A nanobody against a gamma carbonic anhydrase family protein

The site on this gamma carbonic anhydrase family protein poses a problem of mixed chemistry. Its strands expose aliphatic side chains, its loops offer amides and hydroxyls, and an adjoining helix presents arginine, histidine and methionine. A binder has to cover the nonpolar surface while giving partners to the polar groups it takes out of water. All structures here are models, and all binding outcomes are predictions drawn from them.

Target sequence: MIRSLKGSTPIVHSSAYVSEAAYLIGEVEIGENSSIWPGAVLRGDTGKIVVGKNTNIQDNSVVHADNGAHIGDGVTLGHGVVCHARSVGANSLLGNGCTVNDGAEIGEGSIIASGAVVLEEVKIPPGSLVVGIPAKVLGPTTARHREMIQSTGEHYVQRGREYKAEGLE

Starting nanobody: QVQLQESGGGLVQAGGSLRLSCAASGSISDFNAMGWYRQAPGKEREFVAAISTDGSTDYRDSVKGRFTISRDNAKNTVYLQMNSLKPEDTAVYYCAAFRIKGSDAKLYWGQGTQVTVSS

Backbone model:
């Protein structure tokens, strides 16, 4: 479901997959080969939401931020993520069920563990492994972590193509 | 659920050595990395060392050259060899295992083992 608000209509690259059960409204841009899965909500009513290329926003996840949001390339938002981040750097993973509160900035190549809660306005350095409630930087991500994130991203690019071919838009 | 059990802690004089072990109750082939963290009284838990499934390692700068992390996949066990120990190495040492599977990113902790380095 793609809906206009006050003359702004979501712009979705032709190669991107957007589920018929997803809800995109207002100022939203979805980049090349990205995928938005069933039950996901991207609401661009209080600022523009930009999603880069090769990014997947999985089932029942929410993107809404008071001053807009920039989600980079190759990012994975897992299932049931609540994302109010100002920015999520490229090649990051927001694990299942995590919450990123308003104004937070996630440095590229970072992992927010499943169920973690990142507080308002927190700035996570690049390459950070972040866990807990409230979330803390536990240490650096490893090269193997980044390889697994890339592999997941590639998997979702292919699954998005499959779902488009089946007409599940 | 994965359970992690540390052993090998104790009291040692400065300059001495200890070897910590962490046995996992489940298959460690599911983990992208395992490692060691430590927490001194009144301090936040801090990274010490990690080893990835491909054998690559990462260390906190203050322990490089003194500590060595290794793993034995057949025994589902990770080791931390600690040499040239200093009083500032005194802490509870926790084993950690981190699993990324798709979009699931979970961290598992052991219960910790005390390391005390006396001057």
């Amino acid at each position: 479901m793609i809906r206009s608000l006050k003359g702004s209509t979501p712009i979705v690259h032709s190669s991107a997959y957007v589920s018929e059960a997803a809800y995109l409204i207002g100022e939203v841009e979805i980049g090349e080969n990205s995928s938005i899965w069933p039950g996901a909500v991207l609401r661009g009513d209080t600022g523009k939401i930009v999603v880069g290329k090769n990014t997947n926003i999985q089932d029942n996840s929410v993107v809404h931020a008071d001053n807009g949001a920039h989600i980079g390339d190759g990012v994975t938002l897992g299932h049931g993520v609540v994302c109010h981040a100002r920015s999520v750097g490229a090649n990051s993973l927001l694990g299942n069920g995590c919450t990123v509160n308003d104004g937070a900035e996630i440095g590229e190549g970072s992992i927010i563990a499943s169920g973690a809660v990142v507080l308002e306005e927190v700035k996570i350095p690049p390459g950070s492994l972040v866990v807990g409630i409230p979330a803390k930087v536990l240490g650096p991500t490893t090269a193997r972590h980044r390889e697994m994130i890339q592999s997941t991203g590639e998997h979702y690019v292919q699954r998005g193509r499959e779902y488009k071919a089946e007409g599940l838009e | 659920q994965v359970q992690l059990q540390e052993s090998g802690g104790g009291l040692v004089q400065a300059g001495g050595s200890l070897r910590l072990s962490c046995a996992a109750s489940g298959s460690i082939s599911d983990f992208n990395a395992m490692g060691w963290y430590r927490q001194a009284p009144g301090k936040e838990r801090e990274f010490v060392a990690a080893i990835s499934t491909d054998g690559s390692t990462d260390y906190r700068d203050s322990v490089k050259g003194r500590f060595t992390i290794s793993r034995d996949n057949a025994k589902n066990t990770v080791y931390l060899q600690m040499n040239s120990l200093k009083p500032e190495d005194t802490a509870v040492y926790y084993c950690a295992a981190f699993r990324i599977k798709g979009s699931d990113a979970k961290l598992y902790w052991g219960q910790g083992t005390q390391v005390t380095v006396s001057s």

Numbering is sequential along each chain and follows no antibody scheme. At the start, the nanobody's framework residues Tyr37 and Trp109 rest on target Leu138, Phe47 covers target Pro140, and Glu44 pairs with target Lys136. Its third complementarity-determining loop, CDR3, spans the target's helix, strands and loops.

1. The candidate F98W/S103L/D104Q ranks far lower than the starting design, which remains the running best. In the original CDR3, Phe98 lies against target Ile111, Leu129 and His145, Ser103 hydrogen-bonds to target Gln58 and Asn96, and Asp104 to target Ser114. The candidate cannot be placed reliably on the target, and no single change can be blamed.

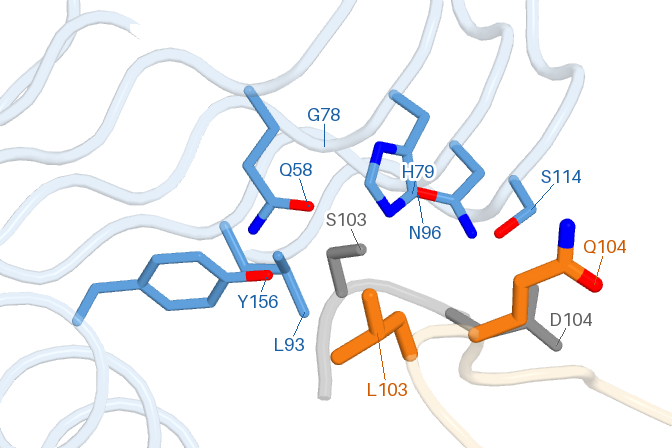
S103L/D104Q overlaid on the earlier pose near target Gln58, Asn96 and Ser114, with old side chains gray, new ones orange and target residues blue. Each close-up shows one of several predicted models, with close polar atoms joined by dashes; the text follows the consensus of the predictions, so the two can differ.

2. S103K alone is expected to reduce affinity sharply and is dropped. This model also yields no trustworthy pose. A long, charged lysine plausibly cannot reproduce serine's short hydrogen bonds to target Gln58 and Asn96.

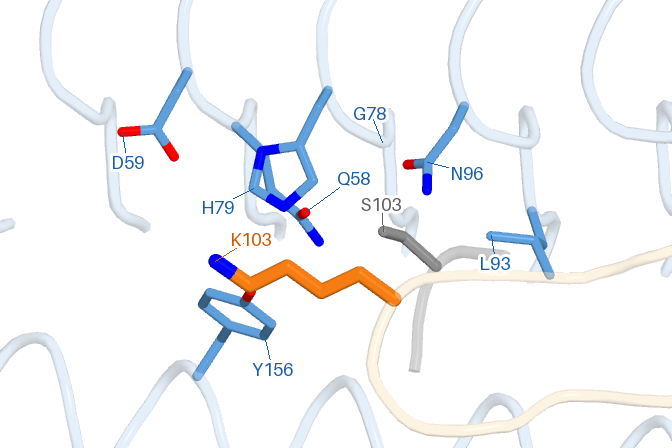
S103K overlaid on the earlier pose, near target Gln58, Asp59 and Asn96.

3. A33S, in CDR1, ranks higher and becomes the running best. Alanine only grazes target His145, whereas serine hydrogen-bonds to it. The gain probably comes from supplying a polar partner with very little added bulk.

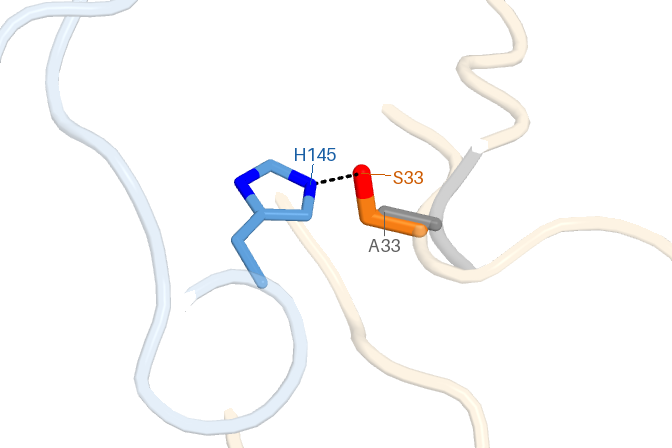
A33S beside target His145.

4. With I100V in CDR3, the ranking is essentially unchanged, and isoleucine stays. The shorter valine largely withdraws from target Ile111, His145 and Met148. Elsewhere, binder Ser52 and Thr53 lose contact with target Arg144, while binder Glu44 regains its salt bridge to target Lys136 and binder Asp54 escapes the like charge of target Glu147. These shifts may offset one another.

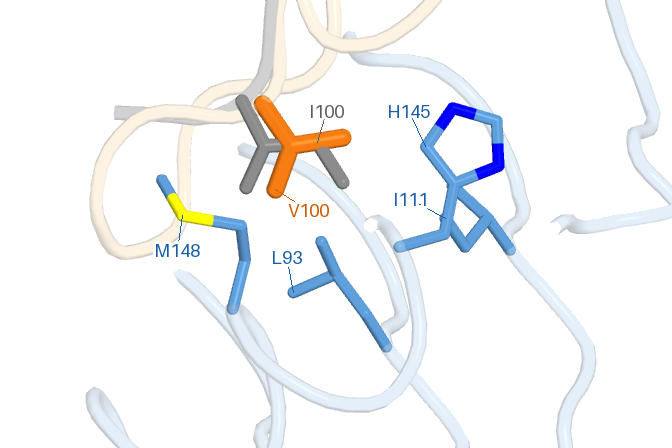
I100V among target Leu93, Ile111, His145 and Met148.

5. S103D ranks lower and is not kept. Aspartate preserves the bonds to target Asn96 and adds one to target His79, but merely rests against target Gln58, where serine makes a hydrogen bond. Losing that bond, or confining a charge among these loops, may cost more than the new contact returns.

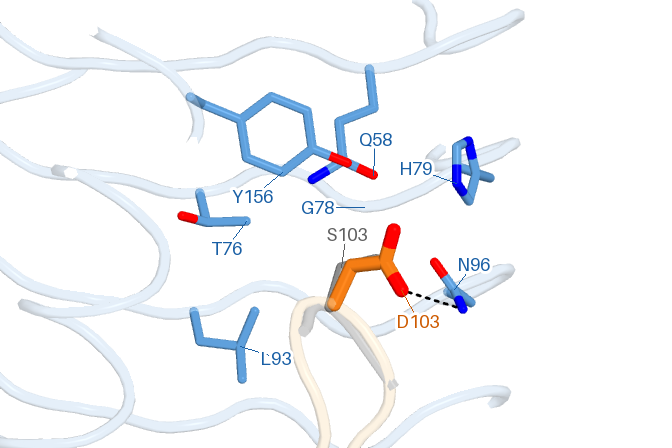
S103D near target Gln58, His79 and Asn96.

6. N32D/F98T/K106R is expected to enhance affinity, and all three changes carry forward. In CDR1, Asp32 turns asparagine's glancing contact with target Arg144 into a salt bridge. In CDR3, Thr98 gives up phenylalanine's packing against target Ile111 and Leu129 but hydrogen-bonds to target His145. Arg106 has no steady partner, where lysine brushes target Ser114. The new polar pairs are plausible contributors, though this candidate cannot separate them.

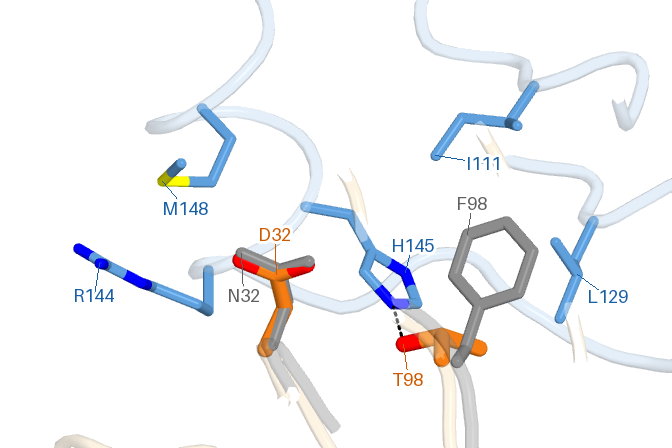
N32D/F98T with target Ile111, Leu129, Arg144 and His145.

7. The reversion T98F ranks lower, so threonine remains. The ring recovers its contacts with target Ile111 and Leu129, and binder Asp32 now touches target Met148, but the hydrogen bond from position 98 to target His145 disappears. This comparison isolates Thr98 as useful and suggests that the bond is worth more here than broader nonpolar cover.

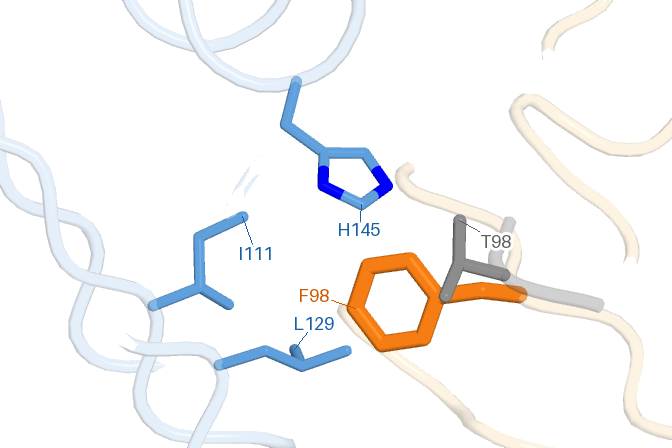
T98F beside target Ile111, Leu129 and His145.

8. D104N leaves predicted affinity about level and is not adopted. Acid and amide both hydrogen-bond to target Ser114, so the negative charge at this CDR3 position appears dispensable.

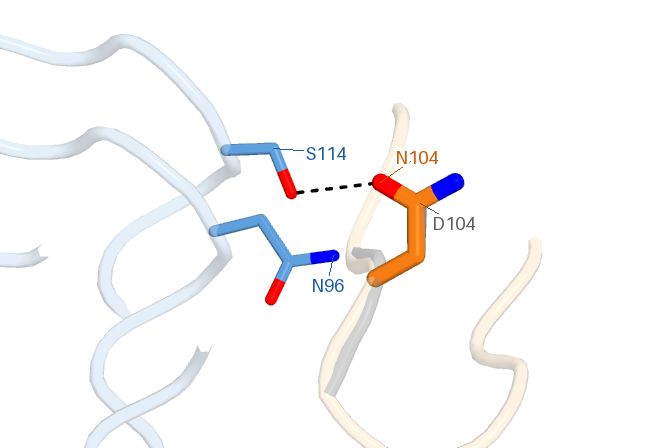
D104N near target Asn96 and Ser114.

9. S103M ranks far below the running best. Methionine keeps the main-chain bond to target Asn96 and spreads over target Gln58, Thr76, Gly78, His79 and Tyr156. That wider contact apparently cannot replace the hydrogen bonds of the serine hydroxyl, and serine is retained.

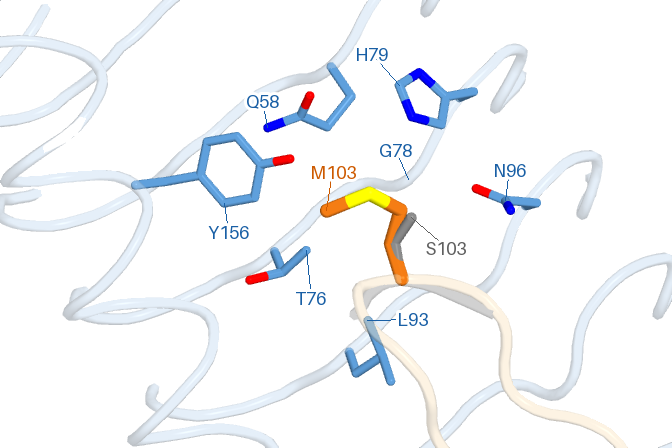
S103M among target Gln58, His79, Asn96 and Tyr156.

10. For S33R, a large loss of affinity is predicted, and the change is discarded. Arginine lies along target Thr142 and His145 without serine's hydrogen bond, and binder Thr98 loses its packing against the same histidine. Although binder Asp32 gains contact with target Met148, the long cation probably disturbs a region better served by small polar groups.

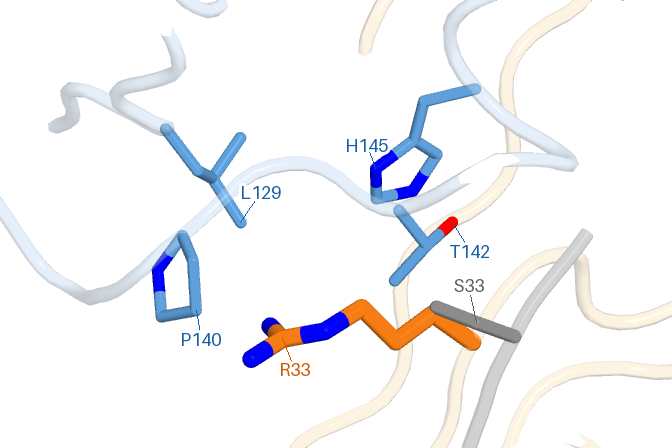
S33R beside target Thr142 and His145.

11. I100Y ranks much lower and is set aside. Isoleucine sits against target His145 and Met148, which tyrosine scarcely contacts. Valine also loosens this packing without a penalty, so the lost contacts alone do not explain the result. The large, rigid phenol may be hard to accommodate.

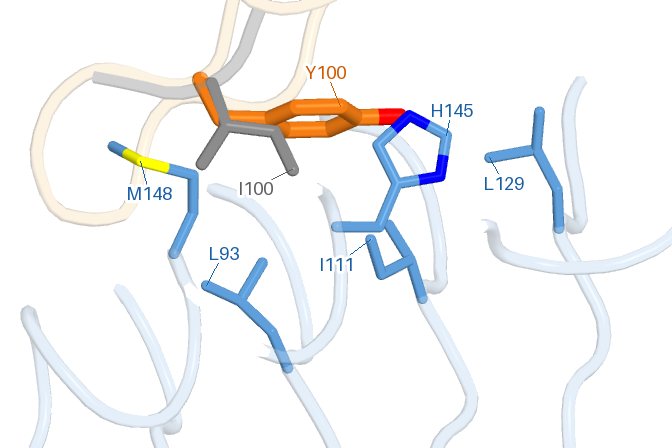
I100Y among target Ile111, His145 and Met148.

12. T53S, in CDR2, makes no appreciable difference to the ranking, and threonine stays. Either residue only skims target Arg144, which suggests that the methyl group does little at the interface.

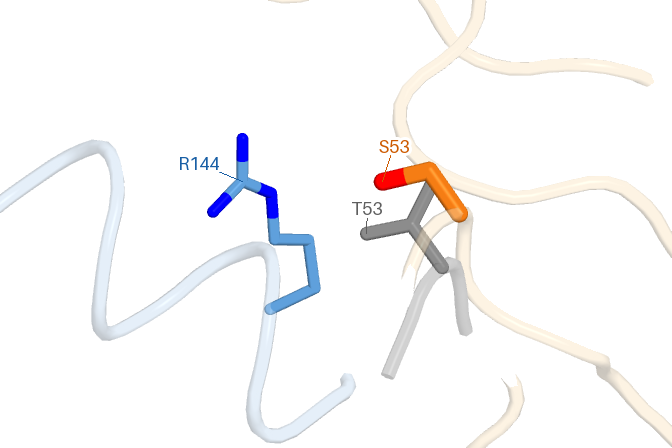
T53S beside target Arg144.

13. S103L, now by itself, is expected to reduce affinity greatly and is rejected. Leucine contacts target Gln58, Gly78 and His79 and keeps the main-chain bond to target Asn96, but serine's side-chain bonds are gone. Neighboring binder Gly102 also loses its backbone bond to target Thr152, suggesting that the added bulk displaces the loop.

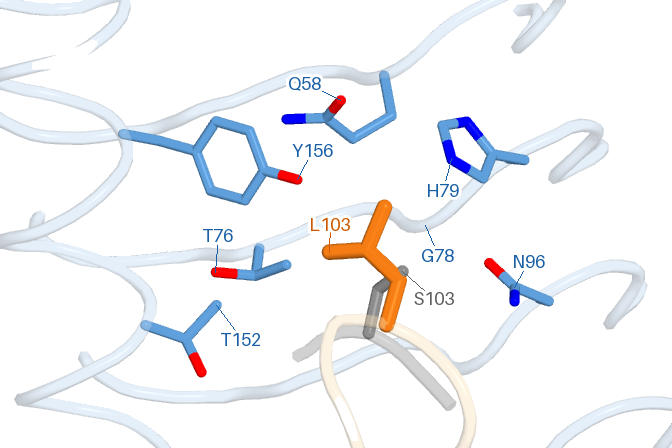
S103L near target Gln58, His79, Asn96 and Thr152.

14. G102S ranks level with the running best, which keeps its glycine. The hydrogen bond to target Thr152 comes from the CDR3 backbone and survives the added side chain, a likely reason for the tolerance.

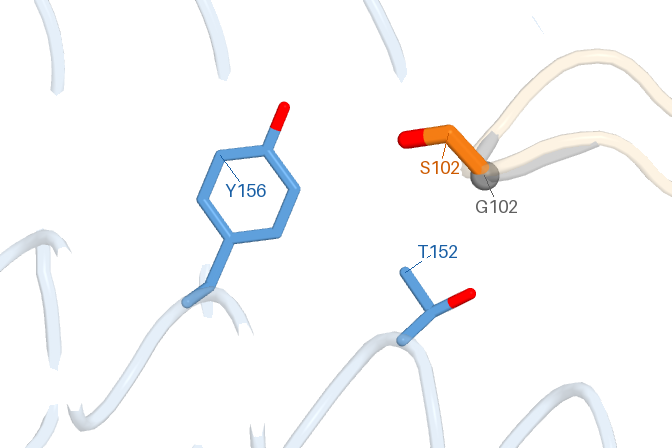
G102S near target Thr152 and Tyr156.

15. D58Y, in CDR2, is expected to enhance affinity and joins the running best. Aspartate hardly reaches target Thr142, whereas tyrosine lies against it and hydrogen-bonds to the backbone of target Ala143. Binder Ser52 shifts from target Arg144 to Thr142, and binder Asp32 settles against that arginine. Tyrosine's reach, with a ring for packing and a polar tip, seems to suit the start of the helix.

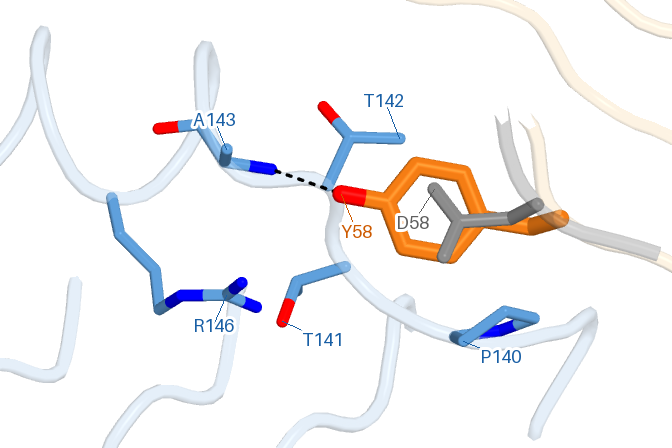
D58Y beside target Pro140, Thr142 and Ala143.

16. S52D, also in CDR2, ranks higher and is carried forward. Serine simply touches target Thr142. Aspartate hydrogen-bonds to that residue and to the backbone of target Arg144, fitting closely against both. The first turn of a helix exposes backbone NH groups, so the carboxylate may act as a cap.

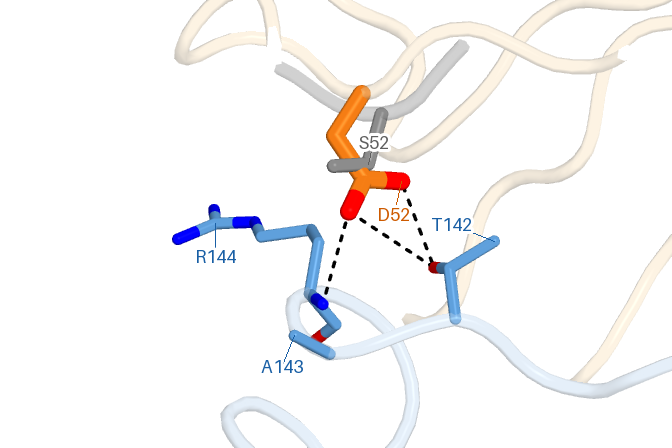
S52D beside target Thr142, Ala143 and Arg144.

17. D32P/D104T/L107F ranks lower, leaving the running best in place. Pro32 contacts target Arg144, His145 and Met148 but forfeits the salt bridge. Thr104 bonds to target Asn96 instead of Ser114. In CDR3, Phe107 adds target Leu138 to leucine's contacts with target Leu129 and Val131, while framework Phe47 gains a main-chain bond to target Leu138. The lost ion pair may matter, but none of these changes is tested alone.

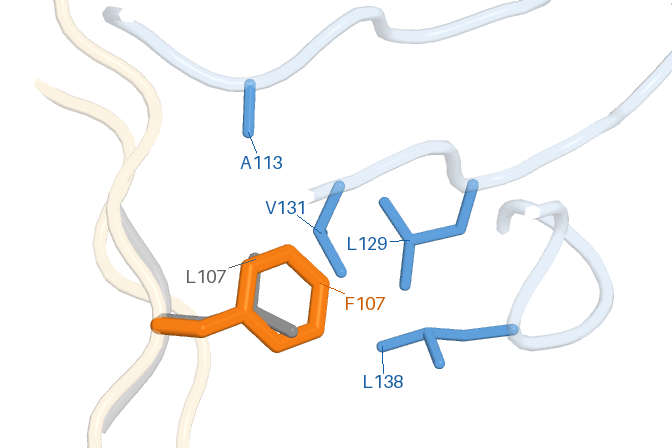
L107F among target Ala113, Leu129, Val131 and Leu138.

The best design overall is candidate 16, which carries N32D/A33S/S52D/D58Y/F98T/K106R and ranks far higher than the start.

Final nanobody: QVQLQESGGGLVQAGGSLRLSCAASGSISDFDSMGWYRQAPGKEREFVAAIDTDGSTYYRDSVKGRFTISRDNAKNTVYLQMNSLKPEDTAVYYCAATRIKGSDARLYWGQGTQVTVSS

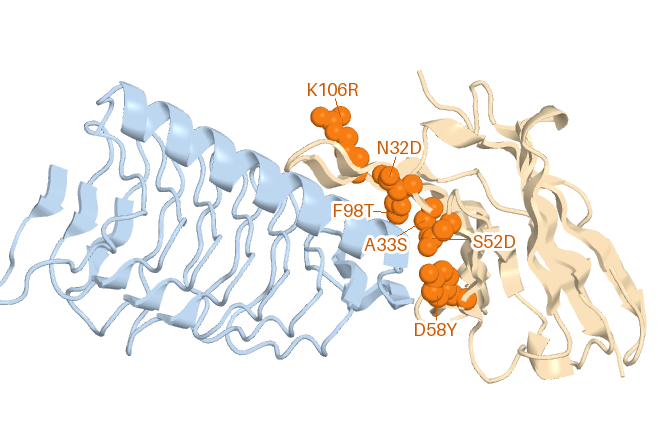
The whole final complex, with the target pale blue, the binder pale orange and side chains that differ from the start as orange spheres.

The predictions favor well-placed polar partners around the target helix. At its beginning, they favor binder Asp52 and Tyr58, which combine packing against target Thr142 with bonds to the helix backbone. Beside target His145, they favor small hydroxyl residues: binder Thr98 hydrogen-bonds to it, while Ser33 simply rests against it in the final model. Binder Asp32 pairs with target Arg144, although its separate worth is untested.

In the target's loops, binder Ser103 is preferred over every replacement tried, probably because it is small and bonds to both target Gln58 and Asn96. Binder position 104 accepts an acid or an amide opposite target Ser114, and position 100 suits a modest branched aliphatic residue. Binder Tyr37, Phe47, Leu107 and Trp109 cover the nonpolar strands beside the salt bridge from binder Glu44, though none is varied alone. The models disfavor larger or charged residues at binder position 103, arginine at 33, and aromatic rings at 98 and 100. Extra contact area generally does not pay when it costs a well-placed hydrogen bond.